Designing an antibody against a TonB C-terminal domain-containing protein

The binder covers a surface where an exposed β-strand runs beside a helical face of small and greasy side chains, with charged residues around the rim. This surface belongs to a TonB C-terminal domain-containing protein from Streptomycetaceae, and the sequence used may be just one domain of it. The binder is an antibody Fv. Every structure and binding effect described here is predicted by computation, and none is measured.

Target sequence: MATYQPGVYAFAIVVSDPQRKVRPLEMRSNVTVDRPMTDQEIAQAIVTAAASDFPNEPVLHLRRPSYKLQLRRRH

Starting design: VH: QVQLQQSGAELAKPGASVNLSCKASGYIQVRNYIHWVKQRPGQGLEWIGYINPNNGKISYNQQFKDKATLTADKSSSTAYMQLSRLTYEDSSVYYCARWLWIVSGSGGYLDVWGTGTTVTVSS VL: DVLMTQIPLSLPVSLGDQASISCRSSQNLLDSKGNNLLEWYLQKPGQSPKLLIYKASNRASGVPDRFSGSGSGTDFTLKISRVEAEDLGVYYCFQTLHSPYTFGSGTKLEIK

Backbone model:
């Protein structure tokens, strides 16, 4: 389980349905990490925030989606 | 690297309206809030409000509720502010700024600012 | 509205001096998670404001470690350990806990 140190990151995330009933979604954006966090914690926060911004994307509202997260420190 | 592109200077007469734009280049942010800030010549900063172009969520400083109208175009990632019924008090530099969220769920900050649009209200 | 009072309004310094700027809010800025939603911005002459500090004490990316923020609740301080020429301009505190969000009146850091 990867742990990320504080910083500003560019992220790419693919959110998928393990049962393949809804289409996956790829998102690219930026975020600040202000304490050491795991990739799972960051991915869950991104999906929760994105569901509010993009309410019409069904994969963001699955109870247990799978994630593939890539983070790159901007600085 | 990300920079907000603001529309050019406006010269207007009292009673008129002007439309200002703010376009983000680069990545589209989750929790994408564009804030607007007024600065009168030689004076401090006043917060006007924000809009989230992704979902249309808006908040206004009540002081500006009857002066400023915030809109957004999601497809172009552009936020707009209309200033109506202009008076000499509206002559200012108007900044837009993009909010960058903190993933732990505690707040954010204005990490990228536009270069400002000068509005001059003159007879 | 939350009133943000900055002291001093003008701070003349010599290069290399330590500088200290105070910001007091009329309301508590601690959120329910124990974070102070207080930021510091620097506006250099002719430029847009730039973030220095968020959540009272966290330096933004690329901000030199001679800048430090401290304080909690209603009383906050920005310190510059050794002032450099690039640090000159107007410093603003900004609170984002209570709507409407409000800036302090500003502190101009200038050469004696």
């Amino acid at each position: 389980m990867a742990t990320y140190q504080p910083g500003v990151y560019a992220f790419a995330i693919v959110v998928s349905d393990p049962q393949r009933k809804v289409r996956p979604l790829e998102m690219r954006s930026n975020v600040t990490v202000d304490r050491p966090m795991t990739d799972q914690e960051i991915a869950q926060a991104i999906v929760t925030a994105a569901a509010s911004d993009f309410p019409n994307e069904p994969v963001l509202h699955l109870r247990r989606p799978s994630y593939k997260l890539q983070l790159r420190r901007r600085h | 690297q990300v920079q907000l592109q603001q529309s050019g200077a406006e010269l207007a007469k009292p009673g008129a309206s002007v439309n200002l734009s703010c376009k983000a280049s680069g990545y589209i942010q989750v929790r994408n809030y564009i804030h607007w800030v007024k600065q009168r010549p030689g004076q401090g900063l006043e917060w006007i409000g924000y809009i989230n172009p992704n979902n249309g969520k808006i908040s206004y400083n009540q002081q500006f509720k009857d002066k400023a109208t915030l809109t957004a175009d999601k497809s172009s990632s552009t936020a707009y502010m209309q200033l109506s019924r202009l008076t000499y008090e509206d002559s200012s530099v108007y900044y837009c700024a993009r909010w960058l969220w903190i993933v732990s769920g505690s707040g954010g900050y204005l990490d990228v600012w536009g270069t400002g649009t000068t509005v001059t209200v003159s007879s | 509205d939350v009133l943000m009072t900055q002291i001093p309004l003008s701070l003349p310094v010599s290069l290399g001096d330590q500088a200290s700027i105070s910001c007091r809010s009329s309301q508590n800025l601690l959120d329910s998670k124990g974070n102070n939603l207080l930021e510091w911005y620097l506006q250099k002459p002719g430029q847009s404001p730039k973030l220095l500090i968020y959540k009272a004490s966290n330096r933004a990316s690329g901000v030199p470690d001679r800048f430090s923020g401290s304080g909690s609740g209603t009383d906050f301080t920005l310190k510059i350990s050794r002032v450099e020429a690039e640090d000159l301009g107007v410093y603003y505190c900004f609170q984002t806990l209570h709507s409407p969000y409000t800036f302090g009146s500003g502190t101009k850091l200038e050469i004696k």

Binder residues carry the prefix H: for the heavy chain or L: for the light chain, and residues without a prefix belong to the target. Numbering is sequential along each chain, with no antibody scheme applied. At the start, CDR-H3 lies along the target strand from Asn30 to Asp34, while CDR-H1 and CDR-H2 gather around Ala49, Asp53 and Phe54. Each variant is compared with its parent, the best design so far.

Problem. What happens when H:N55G removes an amide side chain from CDR-H2?

Solution. Predicted affinity stays about the same, and the parent is kept. H:Asn55 only grazes Ser52 and Asp53, and glycine has no lasting contact. H:Asn52 and H:Asn54 lose their hydrogen bonds to Asp53, while H:Gln29 gains a backbone bond with Arg28 and H:Val30 reaches Met27. These shifts may roughly cancel.

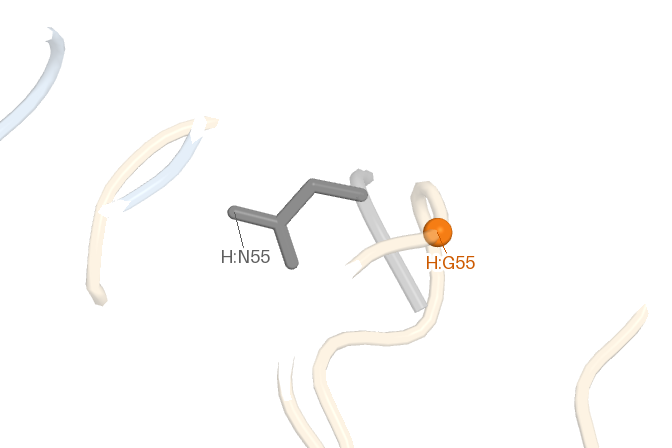
H:N55G with the old binder laid onto the new pose, the old side chain gray and the new residue orange; target residues, blue in close-ups, are too distant to be drawn here. Throughout, dashed lines are the polar contacts of just the one model drawn; the text counts only contacts that most of the models share.

Problem. How does the design fare with H:Y109M, which trades a CDR-H3 ring for a flexible chain?

Solution. The variant is a poorer predicted binder. H:Tyr109 both rests against Thr32 and hydrogen-bonds to it, whereas methionine keeps only the touch. L:Tyr54 gains contact with Thr32, and H:Lys74 leaves Phe54. The missing hydrogen bond is a plausible cause, though the ring's shape may matter too.

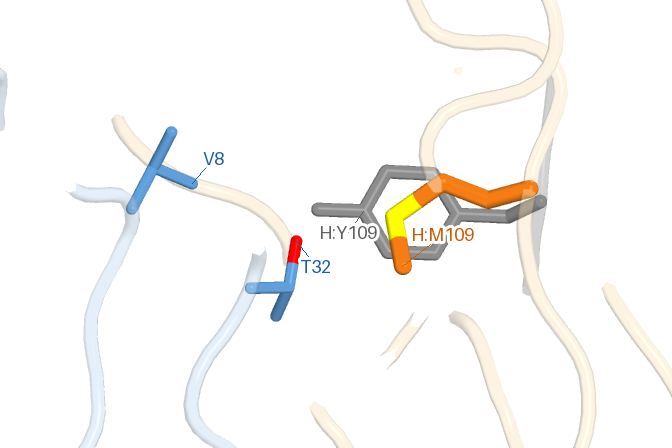
H:Y109M, shown with target Val8 and Thr32.

Problem. What does a larger, aromatic side chain do in CDR-H3, as in H:L100F?

Solution. It is expected to reduce affinity. Phenylalanine meets Val8, Asn30 and Val31 just as leucine does, but elsewhere H:Val103 loses Ile42, H:Tyr109 no longer leans on Thr32, and L:Ser61 leaves His75. The ring probably nudges the loop out of its close fit.

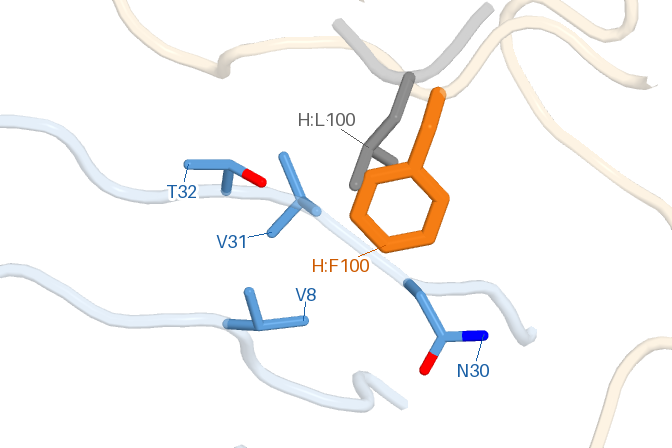
H:L100F, shown with target Val8, Asn30, Val31 and Thr32.

Problem. What if the same position takes proline, in H:L100P?

Solution. The result is far inferior by the score. Leucine sits against Val8, Asn30 and Val31, but the proline variant cannot be placed reliably on the target, so its contacts are unknown. Proline restricts the backbone and may distort the approach to H:Trp101 and H:Val103, which pair with the target strand at Thr32.

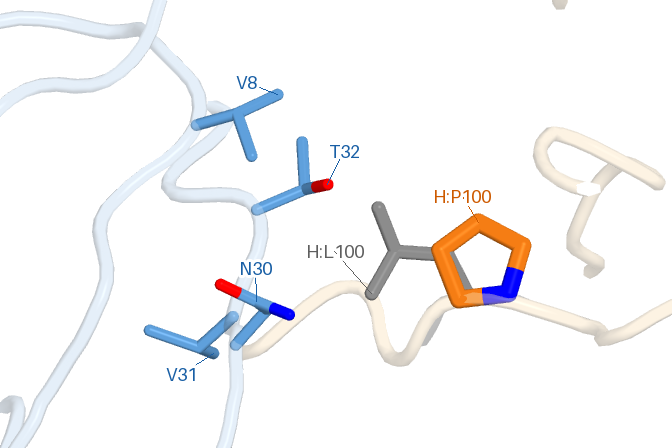
H:L100P, shown with target Val8, Asn30, Val31 and Thr32.

Problem. How does H:I102K, a positive charge in the middle of CDR-H3, affect the design?

Solution. Predicted affinity falls sharply. Lysine touches Thr32 and Asp34 as isoleucine does, yet forms no salt bridge with the aspartate, which already has L:Lys55 as a partner. H:Val103 slips off Ile42 and H:Tyr109 loses its snug fit on Thr32, although H:Val30 gains Met27. Isoleucine's β-branched shape favors an extended backbone, so lysine may weaken the strand pairing while adding an unpaired charge.

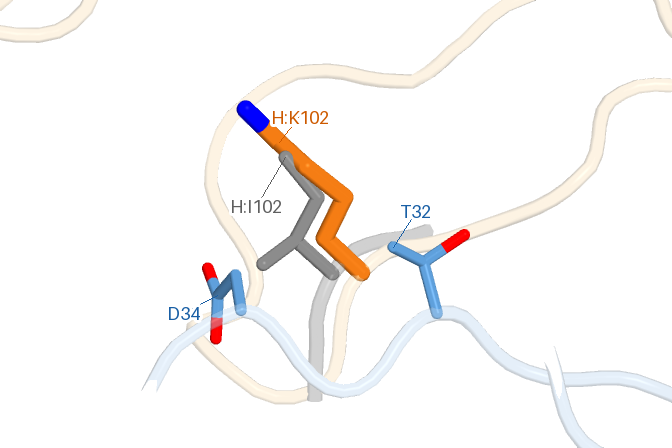
H:I102K, shown with target Thr32 and Asp34.

Problem. What comes of lengthening an acidic CDR-H3 side chain by one carbon, with H:D111E?

Solution. This is expected to enhance affinity, and the variant becomes the parent. Aspartate has no lasting contact with the target, while glutamate forms a salt bridge with Arg74, presumably thanks to its longer reach. CDR-H1 also engages further: H:Ile28 meets Asn30, and H:Gln29 hydrogen-bonds to the Arg28 backbone. The contact between H:Lys74 and Phe54 is lost.

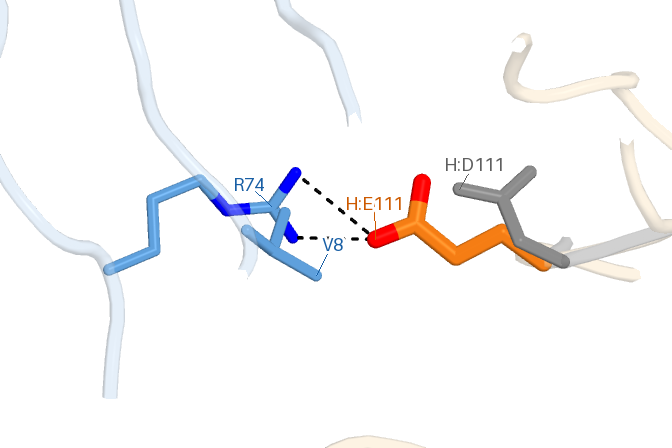
H:D111E, shown with target Val8 and Arg74.

Problem. What is the effect of H:Y27F, which takes a hydroxyl off a CDR-H1 ring?

Solution. The substitution is predicted to be harmless, but it brings no gain and is not adopted. Either ring lies against Arg28, so the hydroxyl appears dispensable here.

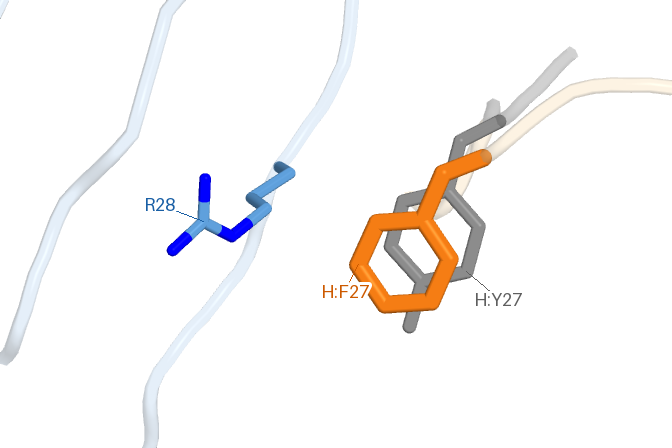
H:Y27F, shown with target Arg28.

Problem. How does the design respond when H:V103Y puts a large ring in place of a small CDR-H3 side chain?

Solution. It becomes a much poorer predicted binder. Valine nestles among Val31, Val33, Met37 and Ile42, a hydrophobic pocket between strand and helix. Tyrosine keeps the backbone bond with Thr32 and touches Met37 and Ala45, but gives up Val31, Val33 and Ile42. The new contacts of H:Ile28 and H:Gln29 also vanish. The ring seems too big to enter the pocket.

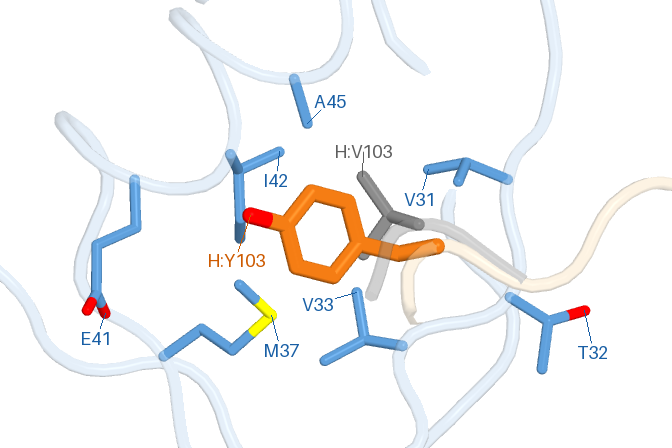
H:V103Y, shown with target residues including Val31, Val33, Met37, Ile42 and Ala45.

Problem. What does a branched aliphatic side chain do in CDR-H3, in H:Y109L?

Solution. Predicted affinity drops steeply. Like methionine, leucine touches Thr32 but cannot reproduce tyrosine's hydrogen bond. H:Ile28 also loses Asn30, and H:Gln29 loses its side-chain bond to the Arg28 backbone. That wider loosening may add to the penalty.

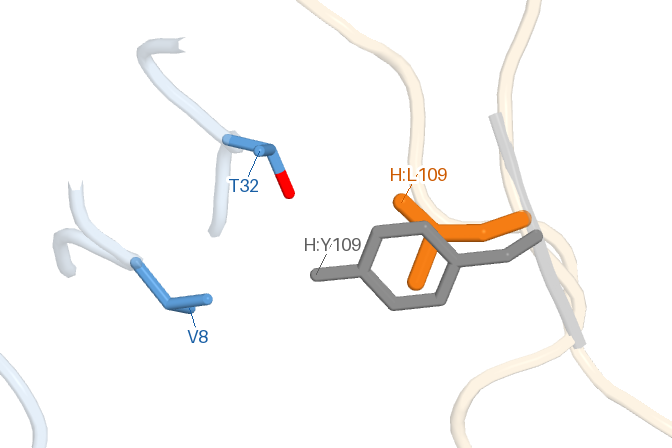
H:Y109L, shown with target Val8 and Thr32.

Problem. How does H:I28F, which brings an aromatic ring into CDR-H1, compare with the parent?

Solution. It is superior by the score and is carried forward alongside H:D111E. Both isoleucine and phenylalanine rest on Asn30, so the contacts alone do not explain the gain. A flat ring may simply cover this part of the strand better.

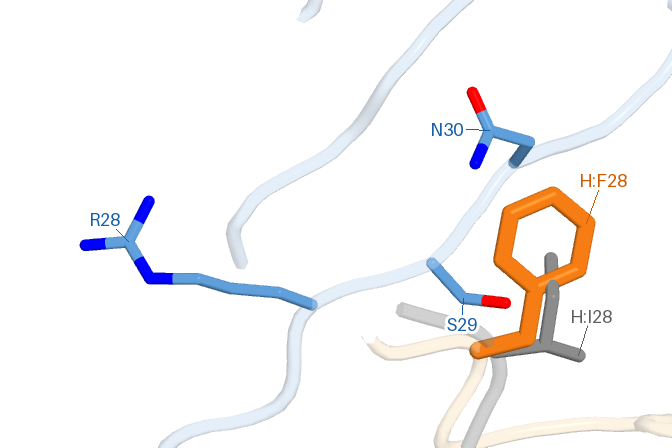
H:I28F, shown with target Arg28, Ser29 and Asn30.

Problem. What follows from adding a negative charge to CDR-H3 with H:S106D?

Solution. Predicted affinity rises, and this variant is the new parent. Neither serine nor aspartate holds a contact with the target. However, H:Trp101 gains Ala45 and H:Ser104 gains Met37, while H:Trp101 gives up its hydrogen bond to the Asn30 backbone. The effect is probably indirect, perhaps through a loop shape that sits closer to the hydrophobic face.

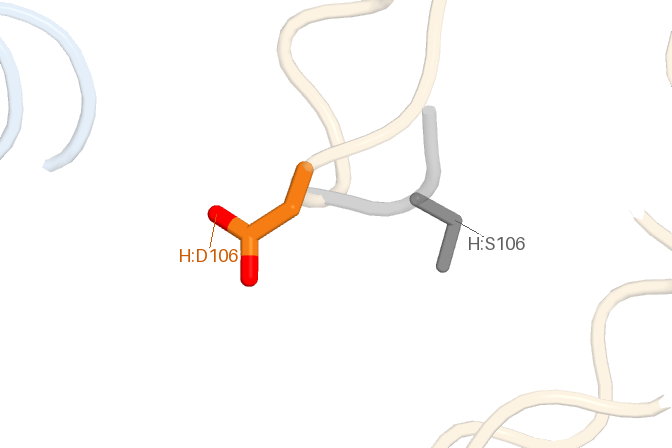
H:S106D, with no target residue near enough to be drawn.

Problem. What happens when H:Y109F keeps the CDR-H3 ring and removes its hydroxyl?

Solution. The substitution is predicted to be harmful. Phenylalanine still lies against Thr32, but the hydrogen bond is gone, and H:Gln29 and H:Val30 fit less closely against Arg28 and Ser29. Methionine, leucine and phenylalanine all keep the touch on Thr32 and lose the bond, which points to the hydroxyl as the valuable feature.

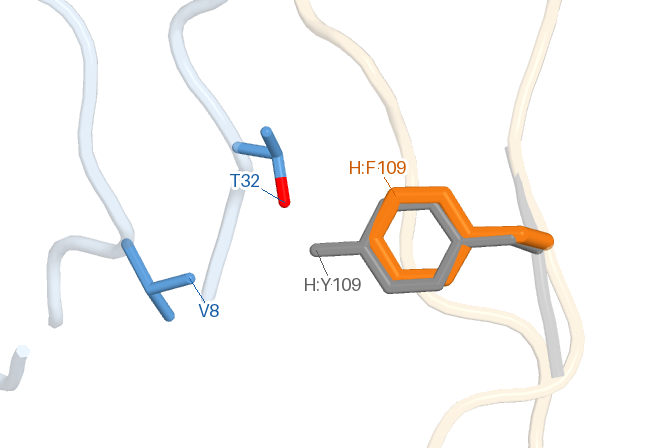
H:Y109F, shown with target Val8 and Thr32.

Problem. What does L:N58G, which removes a side chain from CDR-L2, do to the design?

Solution. Predicted affinity is essentially unchanged, so the parent stays. L:Asn58 merely brushes Asp34, and glycine makes no lasting contact. This side chain seems to contribute little.

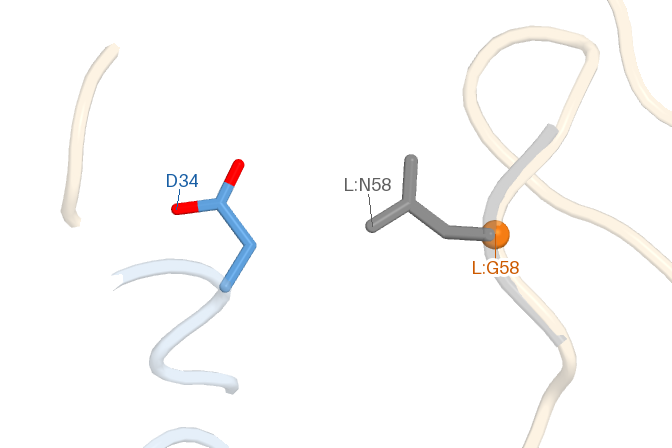
L:N58G, shown with target Asp34.

Problem. How does a long, basic side chain fare in place of a short, polar one in CDR-H3, with H:S104K?

Solution. It is expected to reduce affinity. Serine hydrogen-bonds to Asp34 and touches Met37, while lysine keeps only Met37 and forms no salt bridge. H:Val103 loses Ile42 and gains Ala45, H:Trp101 regains its bond to the Asn30 backbone, and H:Gln29 eases away from Arg28. Lysine probably overshoots an aspartate that the short hydroxyl reaches well.

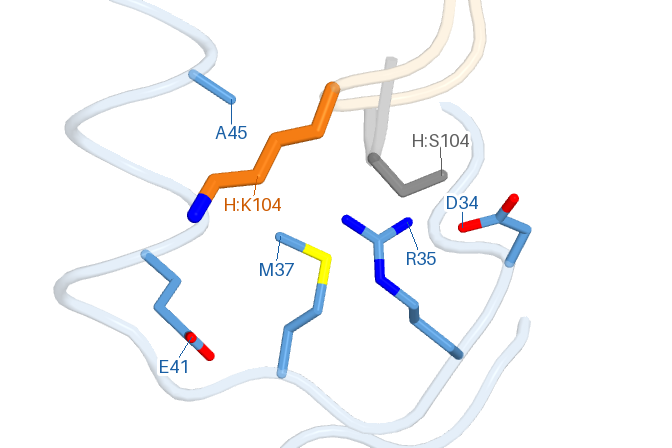
H:S104K, shown with target Asp34, Arg35, Met37, Glu41 and Ala45.

Problem. What results when H:Y27R swaps a CDR-H1 ring for a positive charge?

Solution. The variant is inferior by the score. In this parent, H:Tyr27 lies against Arg28 and bonds to Asn30 through its own backbone. Arginine loses that bond and hardly reaches Arg28. Since phenylalanine is tolerated here, the likely causes are loss of the ring and repulsion between like charges.

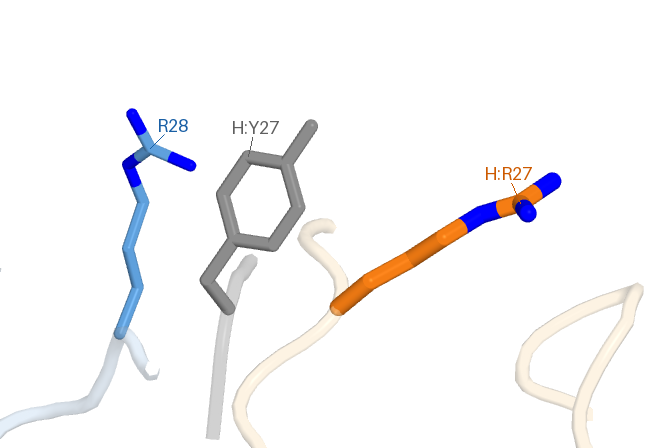
H:Y27R, shown with target Arg28.

Problem. What is the outcome of H:R31V, which makes a CDR-H1 side chain short and nonpolar?

Solution. Predicted affinity falls. H:Arg31 rests on Ala49 and hydrogen-bonds to Asp53 through its backbone. Valine preserves the bond but misses Ala49. The backbone bonds from H:Tyr27 to Asn30 and from H:Gln29 to Ser29 also go, as does the close fit of H:Gln29 on Arg28, though H:Trp101 regains its bond to Asn30. Arginine's reach may help seat the whole loop.

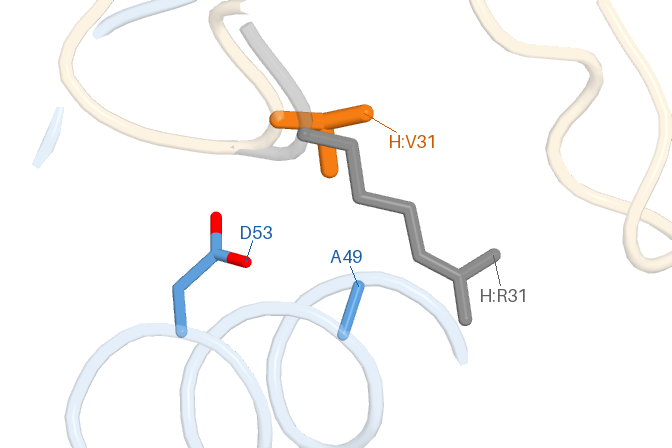
H:R31V, shown with target Ala49 and Asp53.

Problem. How does proline behave at that position, in H:R31P?

Solution. It is predicted to be very harmful. Proline keeps the Ala49 contact but loses the bond to Asp53, as expected of a residue without a backbone NH. CDR-H1 rearranges: H:Phe28 moves from Asn30 to Phe54, H:Val30 gains Asp53 and Phe54, and the backbone bonds from H:Tyr27 to Asn30 and from H:Gln29 to Arg28 break. Taken with valine, this suggests that both the side chain and the backbone of H:Arg31 matter.

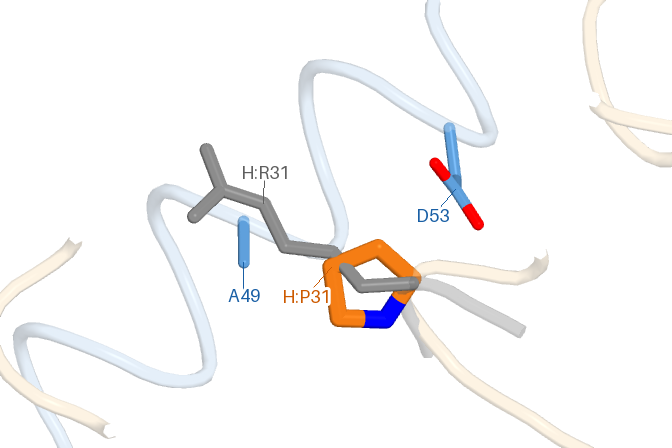
H:R31P, shown with target Ala49 and Asp53.

The best design overall carries H:D111E, H:I28F and H:S106D. It is a far better predicted binder than the starting design, and its interface is modelled with confidence.

Final design: VH: QVQLQQSGAELAKPGASVNLSCKASGYFQVRNYIHWVKQRPGQGLEWIGYINPNNGKISYNQQFKDKATLTADKSSSTAYMQLSRLTYEDSSVYYCARWLWIVSGDGGYLEVWGTGTTVTVSS VL: DVLMTQIPLSLPVSLGDQASISCRSSQNLLDSKGNNLLEWYLQKPGQSPKLLIYKASNRASGVPDRFSGSGSGTDFTLKISRVEAEDLGVYYCFQTLHSPYTFGSGTKLEIK

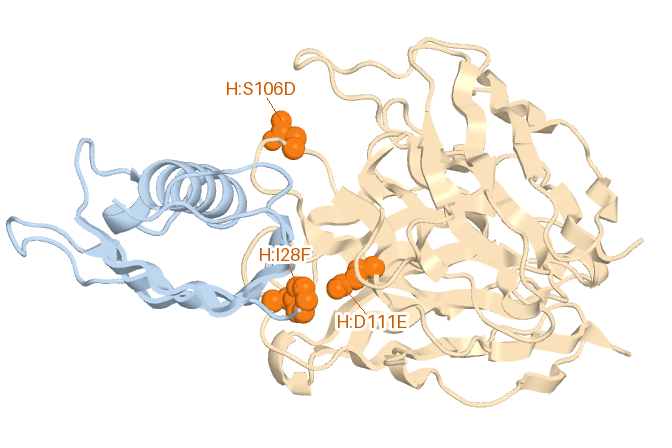
The whole final complex, with the target pale blue, the binder pale orange and the side chains that differ from the start as orange spheres.

For this target, the predictions favor a CDR-H3 that pairs with the exposed strand at Thr32 and fills the hydrophobic surface beside it. That means leucine at H:100 against Val8 and Val31, isoleucine at H:102, and a compact valine at H:103 in the pocket of Val31, Val33, Met37 and Ile42. H:Trp101 against the helix and H:Val30 against Phe11, Ala49 and Ala50 also carry the modelled interface, though neither is varied here.

Around this core, the predictions favor polar groups of the right reach: the hydroxyl of H:Tyr109 for Thr32, H:Ser104 and the unvaried L:Lys55 for Asp34, and glutamate at H:111 for Arg74. Aspartate at H:106 appears to help indirectly. In CDR-H1 they favor an aromatic ring at H:27 against Arg28, phenylalanine at H:28 over Asn30, and arginine at H:31, touching Ala49 with its backbone bonded to Asp53. H:55 and L:58 tolerate glycine.

The predictions argue against larger rings at H:100 and H:103, proline at H:100 or H:31, valine at H:31, and removing the hydroxyl at H:109. They also disfavor arginine facing Arg28, and lysine at H:102 or H:104, where nearness to Asp34 does not yield a salt bridge.